Designing a nanobody against a yeast ubiquitin-like domain

How can a binder grip a surface where exposed strands, aromatic rings and charged side chains lie close together? It must cover the nonpolar patches while finding partners for the polar groups it buries. That is the task posed by this ubiquitin-like domain-containing protein from Saccharomycetales. All structures and binding effects here are calculated, not measured.

Target sequence: MSEQPKEPKPETEHINIKVTDSSTDVFFKIKKTTQLKKVMDAFCKRTGKDHSALRFLYDGERIRDTDTPASLDIGDNDVIEAHTEQIGGALIY

Starting nanobody: QVKLEESGGGSVQAGGSLRLSCAASGHISGYYDMGWFRQVPGKEREGVARINRGDGSTWYADSVRDRFTISQDNAKNTVYLQMNSLKLEDTAIYYCTLMSWSRDDVTEADVVWGQGTQVTVSS

Folding the sequences together gives this model.
Amino acid sequence: MSEQPKEPKPETEHINIKVTDSSTDVFFKIKKTTQLKKVMDAFCKRTGKDHSALRFLYDGERIRDTDTPASLDIGDNDVIEAHTEQIGGALIY
Amino acid sequence: QVKLEESGGGSVQAGGSLRLSCAASGHISGYYDMGWFRQVPGKEREGVARINRGDGSTWYADSVRDRFTISQDNAKNTVYLQMNSLKLEDTAIYYCTLMSWSRDDVTEADVVWGQGTQVTVSS
Repeated sequence: MSEQPKEPKPETEHINIKVTDSSTDVFFKIKKTTQLKKVMDAFCKRTGKDHSALRFLYDGERIRDTDTPASLDIGDNDVIEAHTEQIGGALIY
Repeated sequence: QVKLEESGGGSVQAGGSLRLSCAASGHISGYYDMGWFRQVPGKEREGVARINRGDGSTWYADSVRDRFTISQDNAKNTVYLQMNSLKLEDTAIYYCTLMSWSRDDVTEADVVWGQGTQVTVSS
């Protein structure tokens, strides 16, 4: 016998995400409330790259330091892409 | 050292079924998931299914949801992937994975990969 939902307690689970720069894949376990700055910093530490030299994208959109999986609706097993910053975020003549 | 032994791959006609098995051996401590990724040569490796050892929760890629079922036998450190209603696009090398982590707020997972098993679906 199924019960019509009254919304249960919010999920507190960790999700699995992959961060990749096309040559290195790194998998992380994080909460949906974790600020993605921690993930991006950990990826940079793992790969030896400077965070300021990379931009991180989810579904083509740039991730900010204060974003979380919850704020971007990032789900379990989703992918974050790291790309080299072409001109440090600004076009300078 | 954790080792993964995969079995159950092979060839089958579309609409058919296969069951993959993956047994973990060695010392496994901490929290971990087991599951499968798959790869068509020349394409990106994609996640297929995963099961959490602790609470048994599962995840499936949308492309396999309702056709594939992952299950575990914790006494044997073994997971199974039942693949039903197989389609041509399911043809790939299937890699068993074990991902482990600590309780930290942000944990890079340690990933062990199996050697891969070929699944071929023909019309």

Residues are numbered sequentially along each chain, not by an antibody scheme. Each variant is made from, and compared with, the best design so far, which changes only when a substitution is kept.

1. Problem: The binder's R50, in CDR2, touches the target's N16 and forms a salt bridge with its D76, but lies near its like-charged K29. What does R50->H do? Solution: Predicted binding is about the same, and arginine stays. Histidine hydrogen-bonds to the target's N77, while binder E44 pairs with target K18. These gains and reduced repulsion may offset the lost bridge.

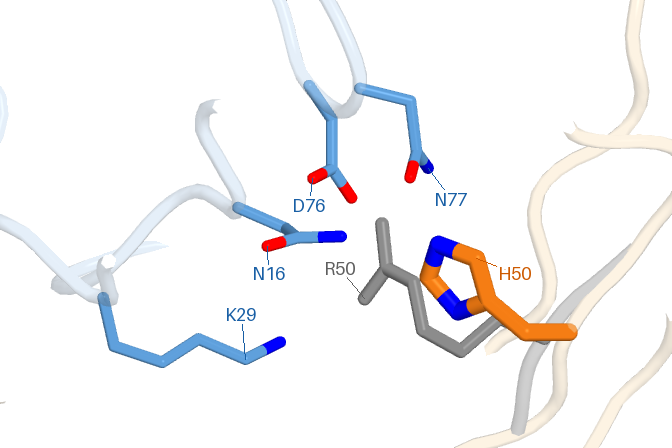
R50->H, with the old side chain gray, the new one orange, and target N16, K29, D76 and N77 blue. Here and below, any dashes link polar atoms that lie close in one sampled model; the text goes by what most predictions agree on, which may be fewer bonds.

2. Problem: The binder's V111, in CDR3, rests against the target's F27. How does V111->F fare? Solution: The calculation has no real preference, so valine remains. The new ring also meets F27, but binder M99 leaves it for target N16, perhaps cancelling any gain.

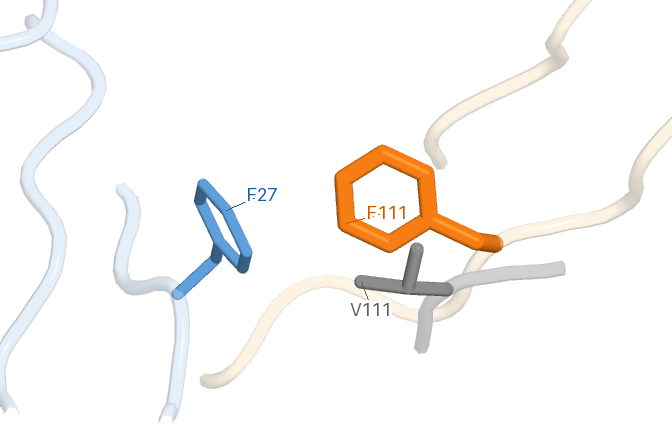
V111->F beside target F27.

3. Problem: In CDR1, the binder's D33 forms a salt bridge with the target's K29. What follows from D33->E? Solution: Predicted binding is weaker, and aspartate stays. No reliable bound arrangement emerges. The charge is unchanged, so the extra length probably matters.

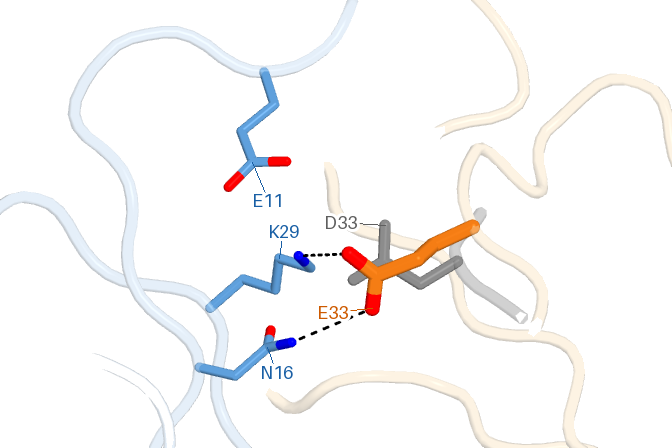
D33->E with target E11, N16 and K29.

4. Problem: The binder's M99, in CDR3, lies against the target's F27. What is the effect of M99->Y? Solution: The variant is a poorer predicted binder and is dropped. Its placement is uncertain; a rigid ring may not fit where flexible methionine does.

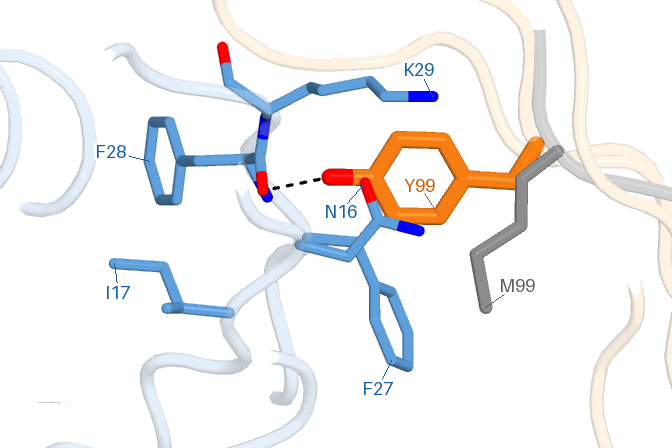
M99->Y near target N16, F27 and K29.

5. Problem: The binder's A109, in CDR3, touches the target's F27 and shares a backbone hydrogen bond with it. How does A109->I compare? Solution: The variant is predicted to bind more tightly, and I109 is kept. The backbone bond survives, and isoleucine reaches target N16, F28 and K29 as well as F27, probably filling space that alanine leaves empty.

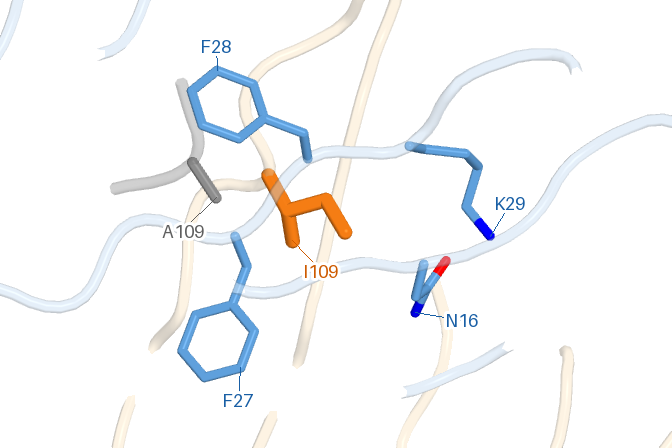
A109->I with target N16, F27, F28 and K29.

6. Problem: The binder's V106, in CDR3, nestles against the target's I30 and helix residue K38. What happens with V106->E? Solution: The modelled interaction gets much weaker, with no dependable docking, so valine stays. Despite the nearby lysine, burying a charge against nonpolar surface is probably costly.

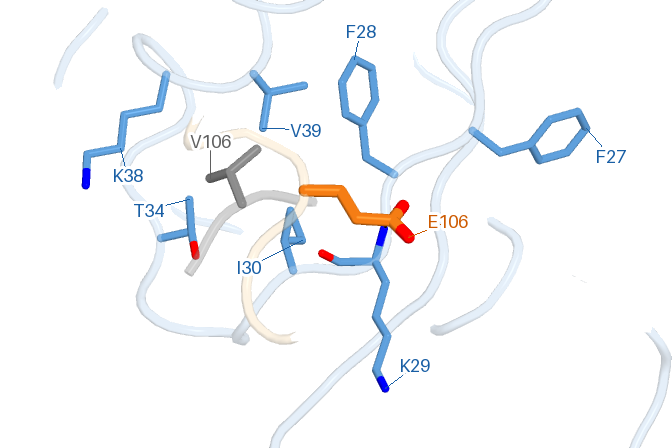
V106->E among target F28, I30, K38 and V39.

7. Problem: The binder's G30, in CDR1, has no lasting target contact, while its W101, in CDR3, leans on the target's K29. What do G30->L and W101->R do together? Solution: The pair is strongly disfavored by the calculation and discarded. No trustworthy complex results. Arginine might repel K29, but this variant cannot separate the two effects.

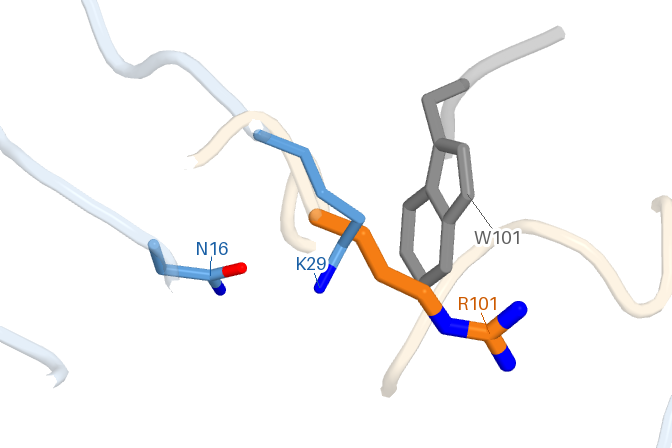
W101->R laid onto the earlier design's pose, with target N16 and K29.

8. Problem: The binder's R103, in CDR3, makes no consistent contact with the target. What about R103->N? Solution: Predicted binding hardly changes, and arginine remains. Asparagine finds no steady partner either, suggesting that this side chain contributes little.

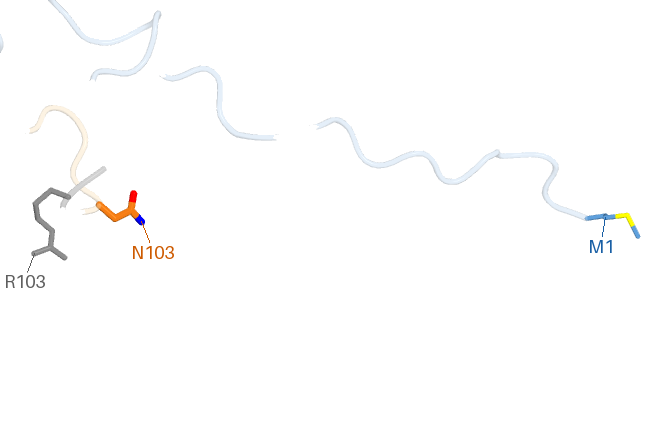
R103->N with target M1.

9. Problem: The binder's W101 lies against the target's K29. What comes of W101->Y? Solution: Predicted binding is much stronger, and Y101 is carried forward. Tyrosine still touches K29, while binder D105 loses its polar bonds to target T34 and K38 and simply rests on T34. The smaller ring may fit better, though the contacts do not explain so large a gain.

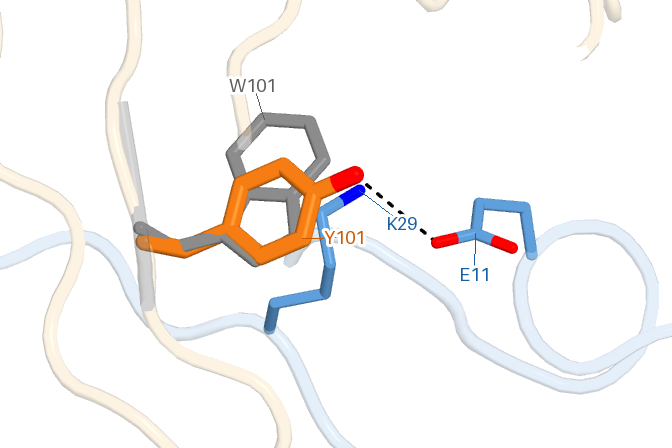
W101->Y with target E11 and K29.

10. Problem: The binder's Y101 now covers the target's K29. How does Y101->H perform? Solution: The variant is predicted to bind far more weakly, so tyrosine stays. Its position on the target is unresolved. Histidine's small, polar ring may cover the lysine's hydrocarbon stem poorly.

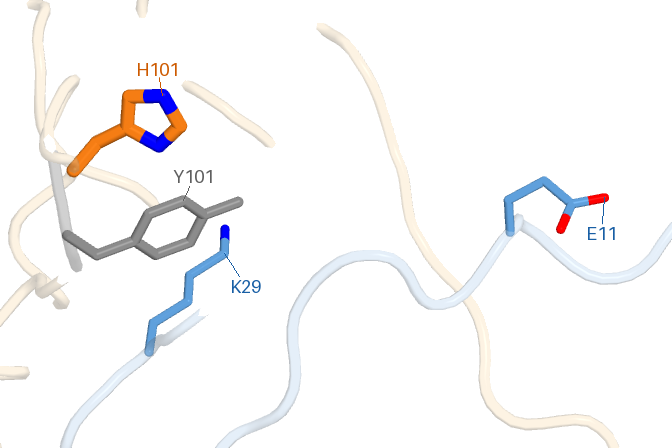
Y101->H with target E11 and K29.

11. Problem: At that same contact with the target's K29, what does Y101->R do? Solution: The calculation strongly disfavors it, finding no convincing complex, and tyrosine remains. Arginine alone is thus enough for a large predicted loss, plausibly because it replaces a ring with a positive charge beside lysine.

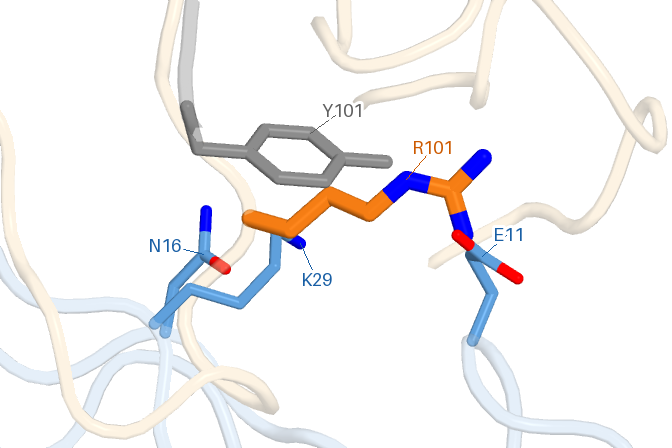
Y101->R laid onto the earlier design's pose, with target E11, N16 and K29.

12. Problem: The binder's V111 touches the target's F27. What is the result of V111->I? Solution: The modelled interaction is essentially unchanged, so valine stays. Isoleucine retains F27 while binder M99 loses it, and binder D105 gains salt bridges to target K31 and K38. Extra bulk here again seems merely to trade contacts.

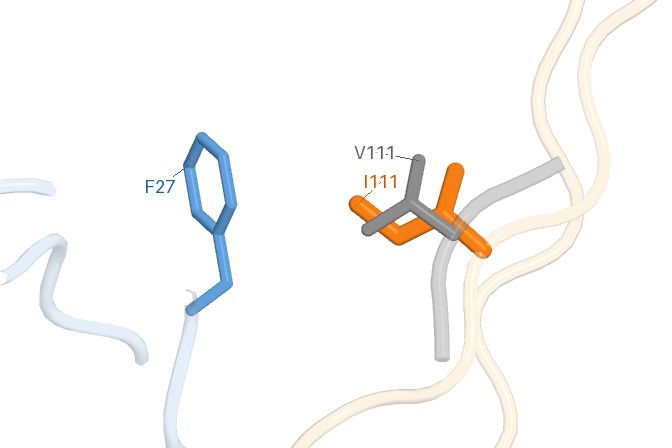
V111->I beside target F27.

13. Problem: The binder's D33 pairs with the target's K29. How does D33->Y turn out? Solution: Predicted binding is much weaker, and aspartate is retained. The complex cannot be modelled with confidence. Tyrosine removes the charge and adds bulk, which with the glutamate result suggests a need for a short acid.

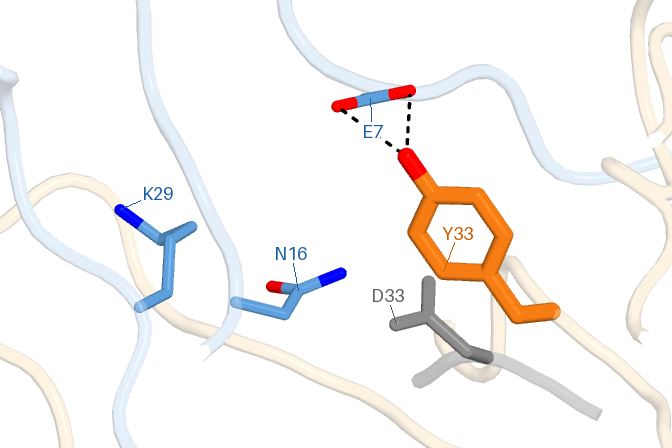
D33->Y with target E7, N16 and K29.

14. Problem: The binder's T107, in CDR3, makes a backbone hydrogen bond with the target's K29. What does T107->F change? Solution: This is a far poorer predicted binder and is set aside. The bond persists and the ring touches K29, but binder D104 and D105 lose contacts with target H14, K31 and T34. The ring may crowd the loop.

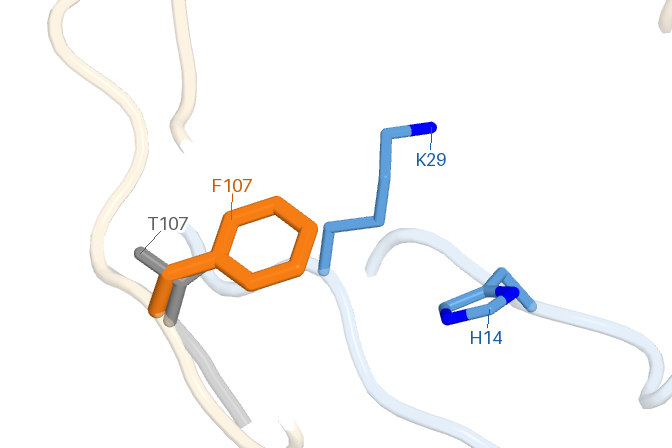
T107->F with target H14 and K29.

15. Problem: The binder's R50 reaches the target's N16 and D76. What is the outcome of R50->N? Solution: The modelled interaction gets much weaker, so arginine stays. Asparagine only grazes target N16 and N77. It loses the salt bridge without making histidine's hydrogen bond, which may explain why the two replacements differ.

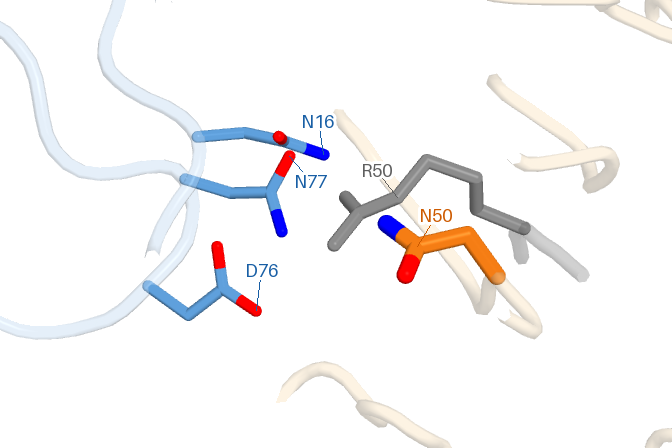
R50->N with target N16, D76 and N77.

16. Problem: The binder's G30 has no steady partner, and its T107 bonds to the backbone of the target's K29. How do G30->S and T107->S fare together? Solution: The calculation favors the pair, and both are kept. S30 still lacks a partner, S107 retains the backbone bond, and binder D33 gains a hydrogen bond to target N16. Neither substitution can be credited alone. The D104 and D105 contacts lost with T107->F vanish here too, so they seem dispensable.

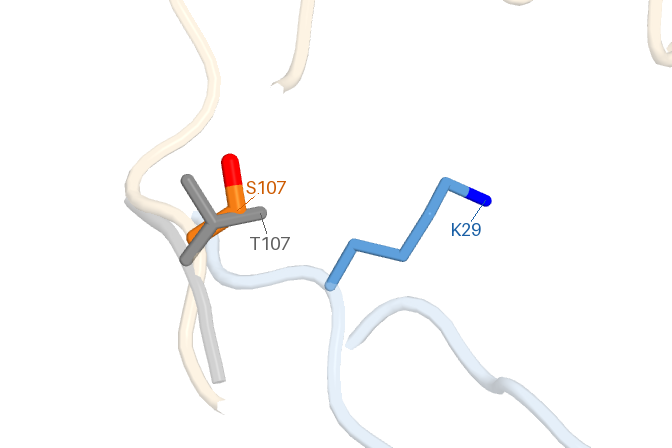
T107->S beside target K29.

17. Problem: The binder's S57, in CDR2, touches the target's E11, and its Y101 touches the target's K29. What do S57->N and Y101->L do? Solution: Predicted binding is far weaker, with no settled arrangement, and neither is kept. Losing the aromatic ring is a plausible cause, but S57->N may contribute.

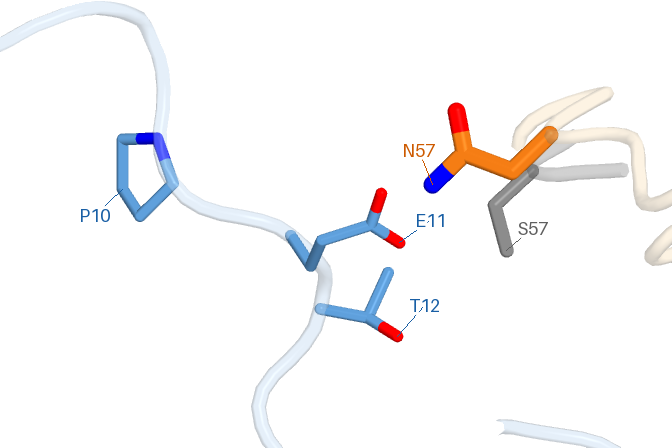
S57->N with target P10, E11 and T12.

18. Problem: The binder's S107 holds the backbone of the target's K29. What follows from S107->I? Solution: The variant is predicted to bind much more weakly, and serine stays. The hydrogen bond survives, but the binder shifts on the target. As with phenylalanine, a bulky nonpolar side chain seems to fit poorly.

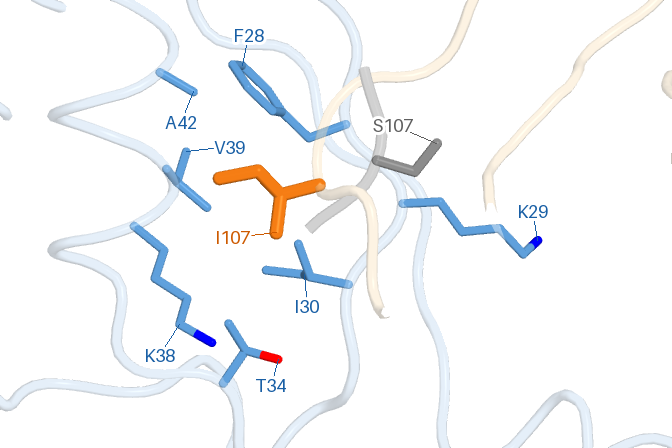
S107->I with target F28, K29, I30 and K38.

The best design overall is variant 16, carrying G30->S, W101->Y, T107->S and A109->I. Its interface is modelled with confidence, and its predicted binding is much stronger than the starting nanobody's.

Final nanobody: QVKLEESGGGSVQAGGSLRLSCAASGHISSYYDMGWFRQVPGKEREGVARINRGDGSTWYADSVRDRFTISQDNAKNTVYLQMNSLKLEDTAIYYCTLMSYSRDDVSEIDVVWGQGTQVTVSS

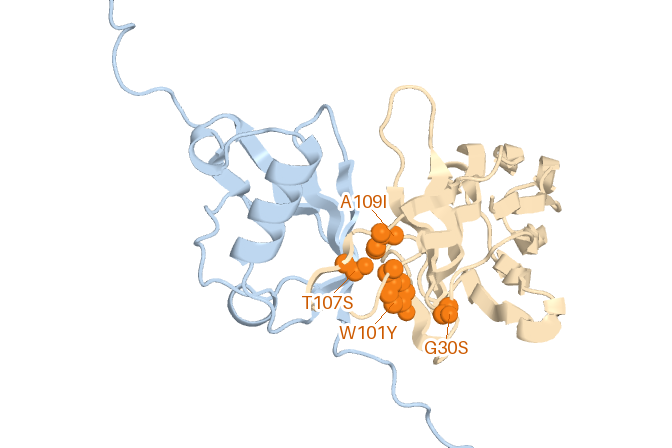
The final complex, with the target pale blue, the binder pale orange and the changed side chains as orange spheres.

The predictions favor a CDR3 that runs along the target's F27 to K29 strand, held by backbone hydrogen bonds from binder positions 107 and 109. They favor a small side chain at 107, isoleucine over alanine at 109, and nonpolar valine at 106. The target's K29 is best served by a short acid at binder position 33 and a large aromatic ring at 101, preferably tyrosine. Binder position 50 needs a polar side chain that engages target D76 or N77, as arginine and histidine do.

Around this core, binder F37, M99 and V111 cover target F27. Binder E44 and E108 pair with target K18 and R46, and binder W59 rests on target D76 and N77, though these three and F37 are never varied. The calculations argue against bulk at binder positions 33 and 107, tyrosine at 99, an acid at 106, arginine or histidine at 101, and asparagine at 50. Enlarging 111 brings no predicted gain.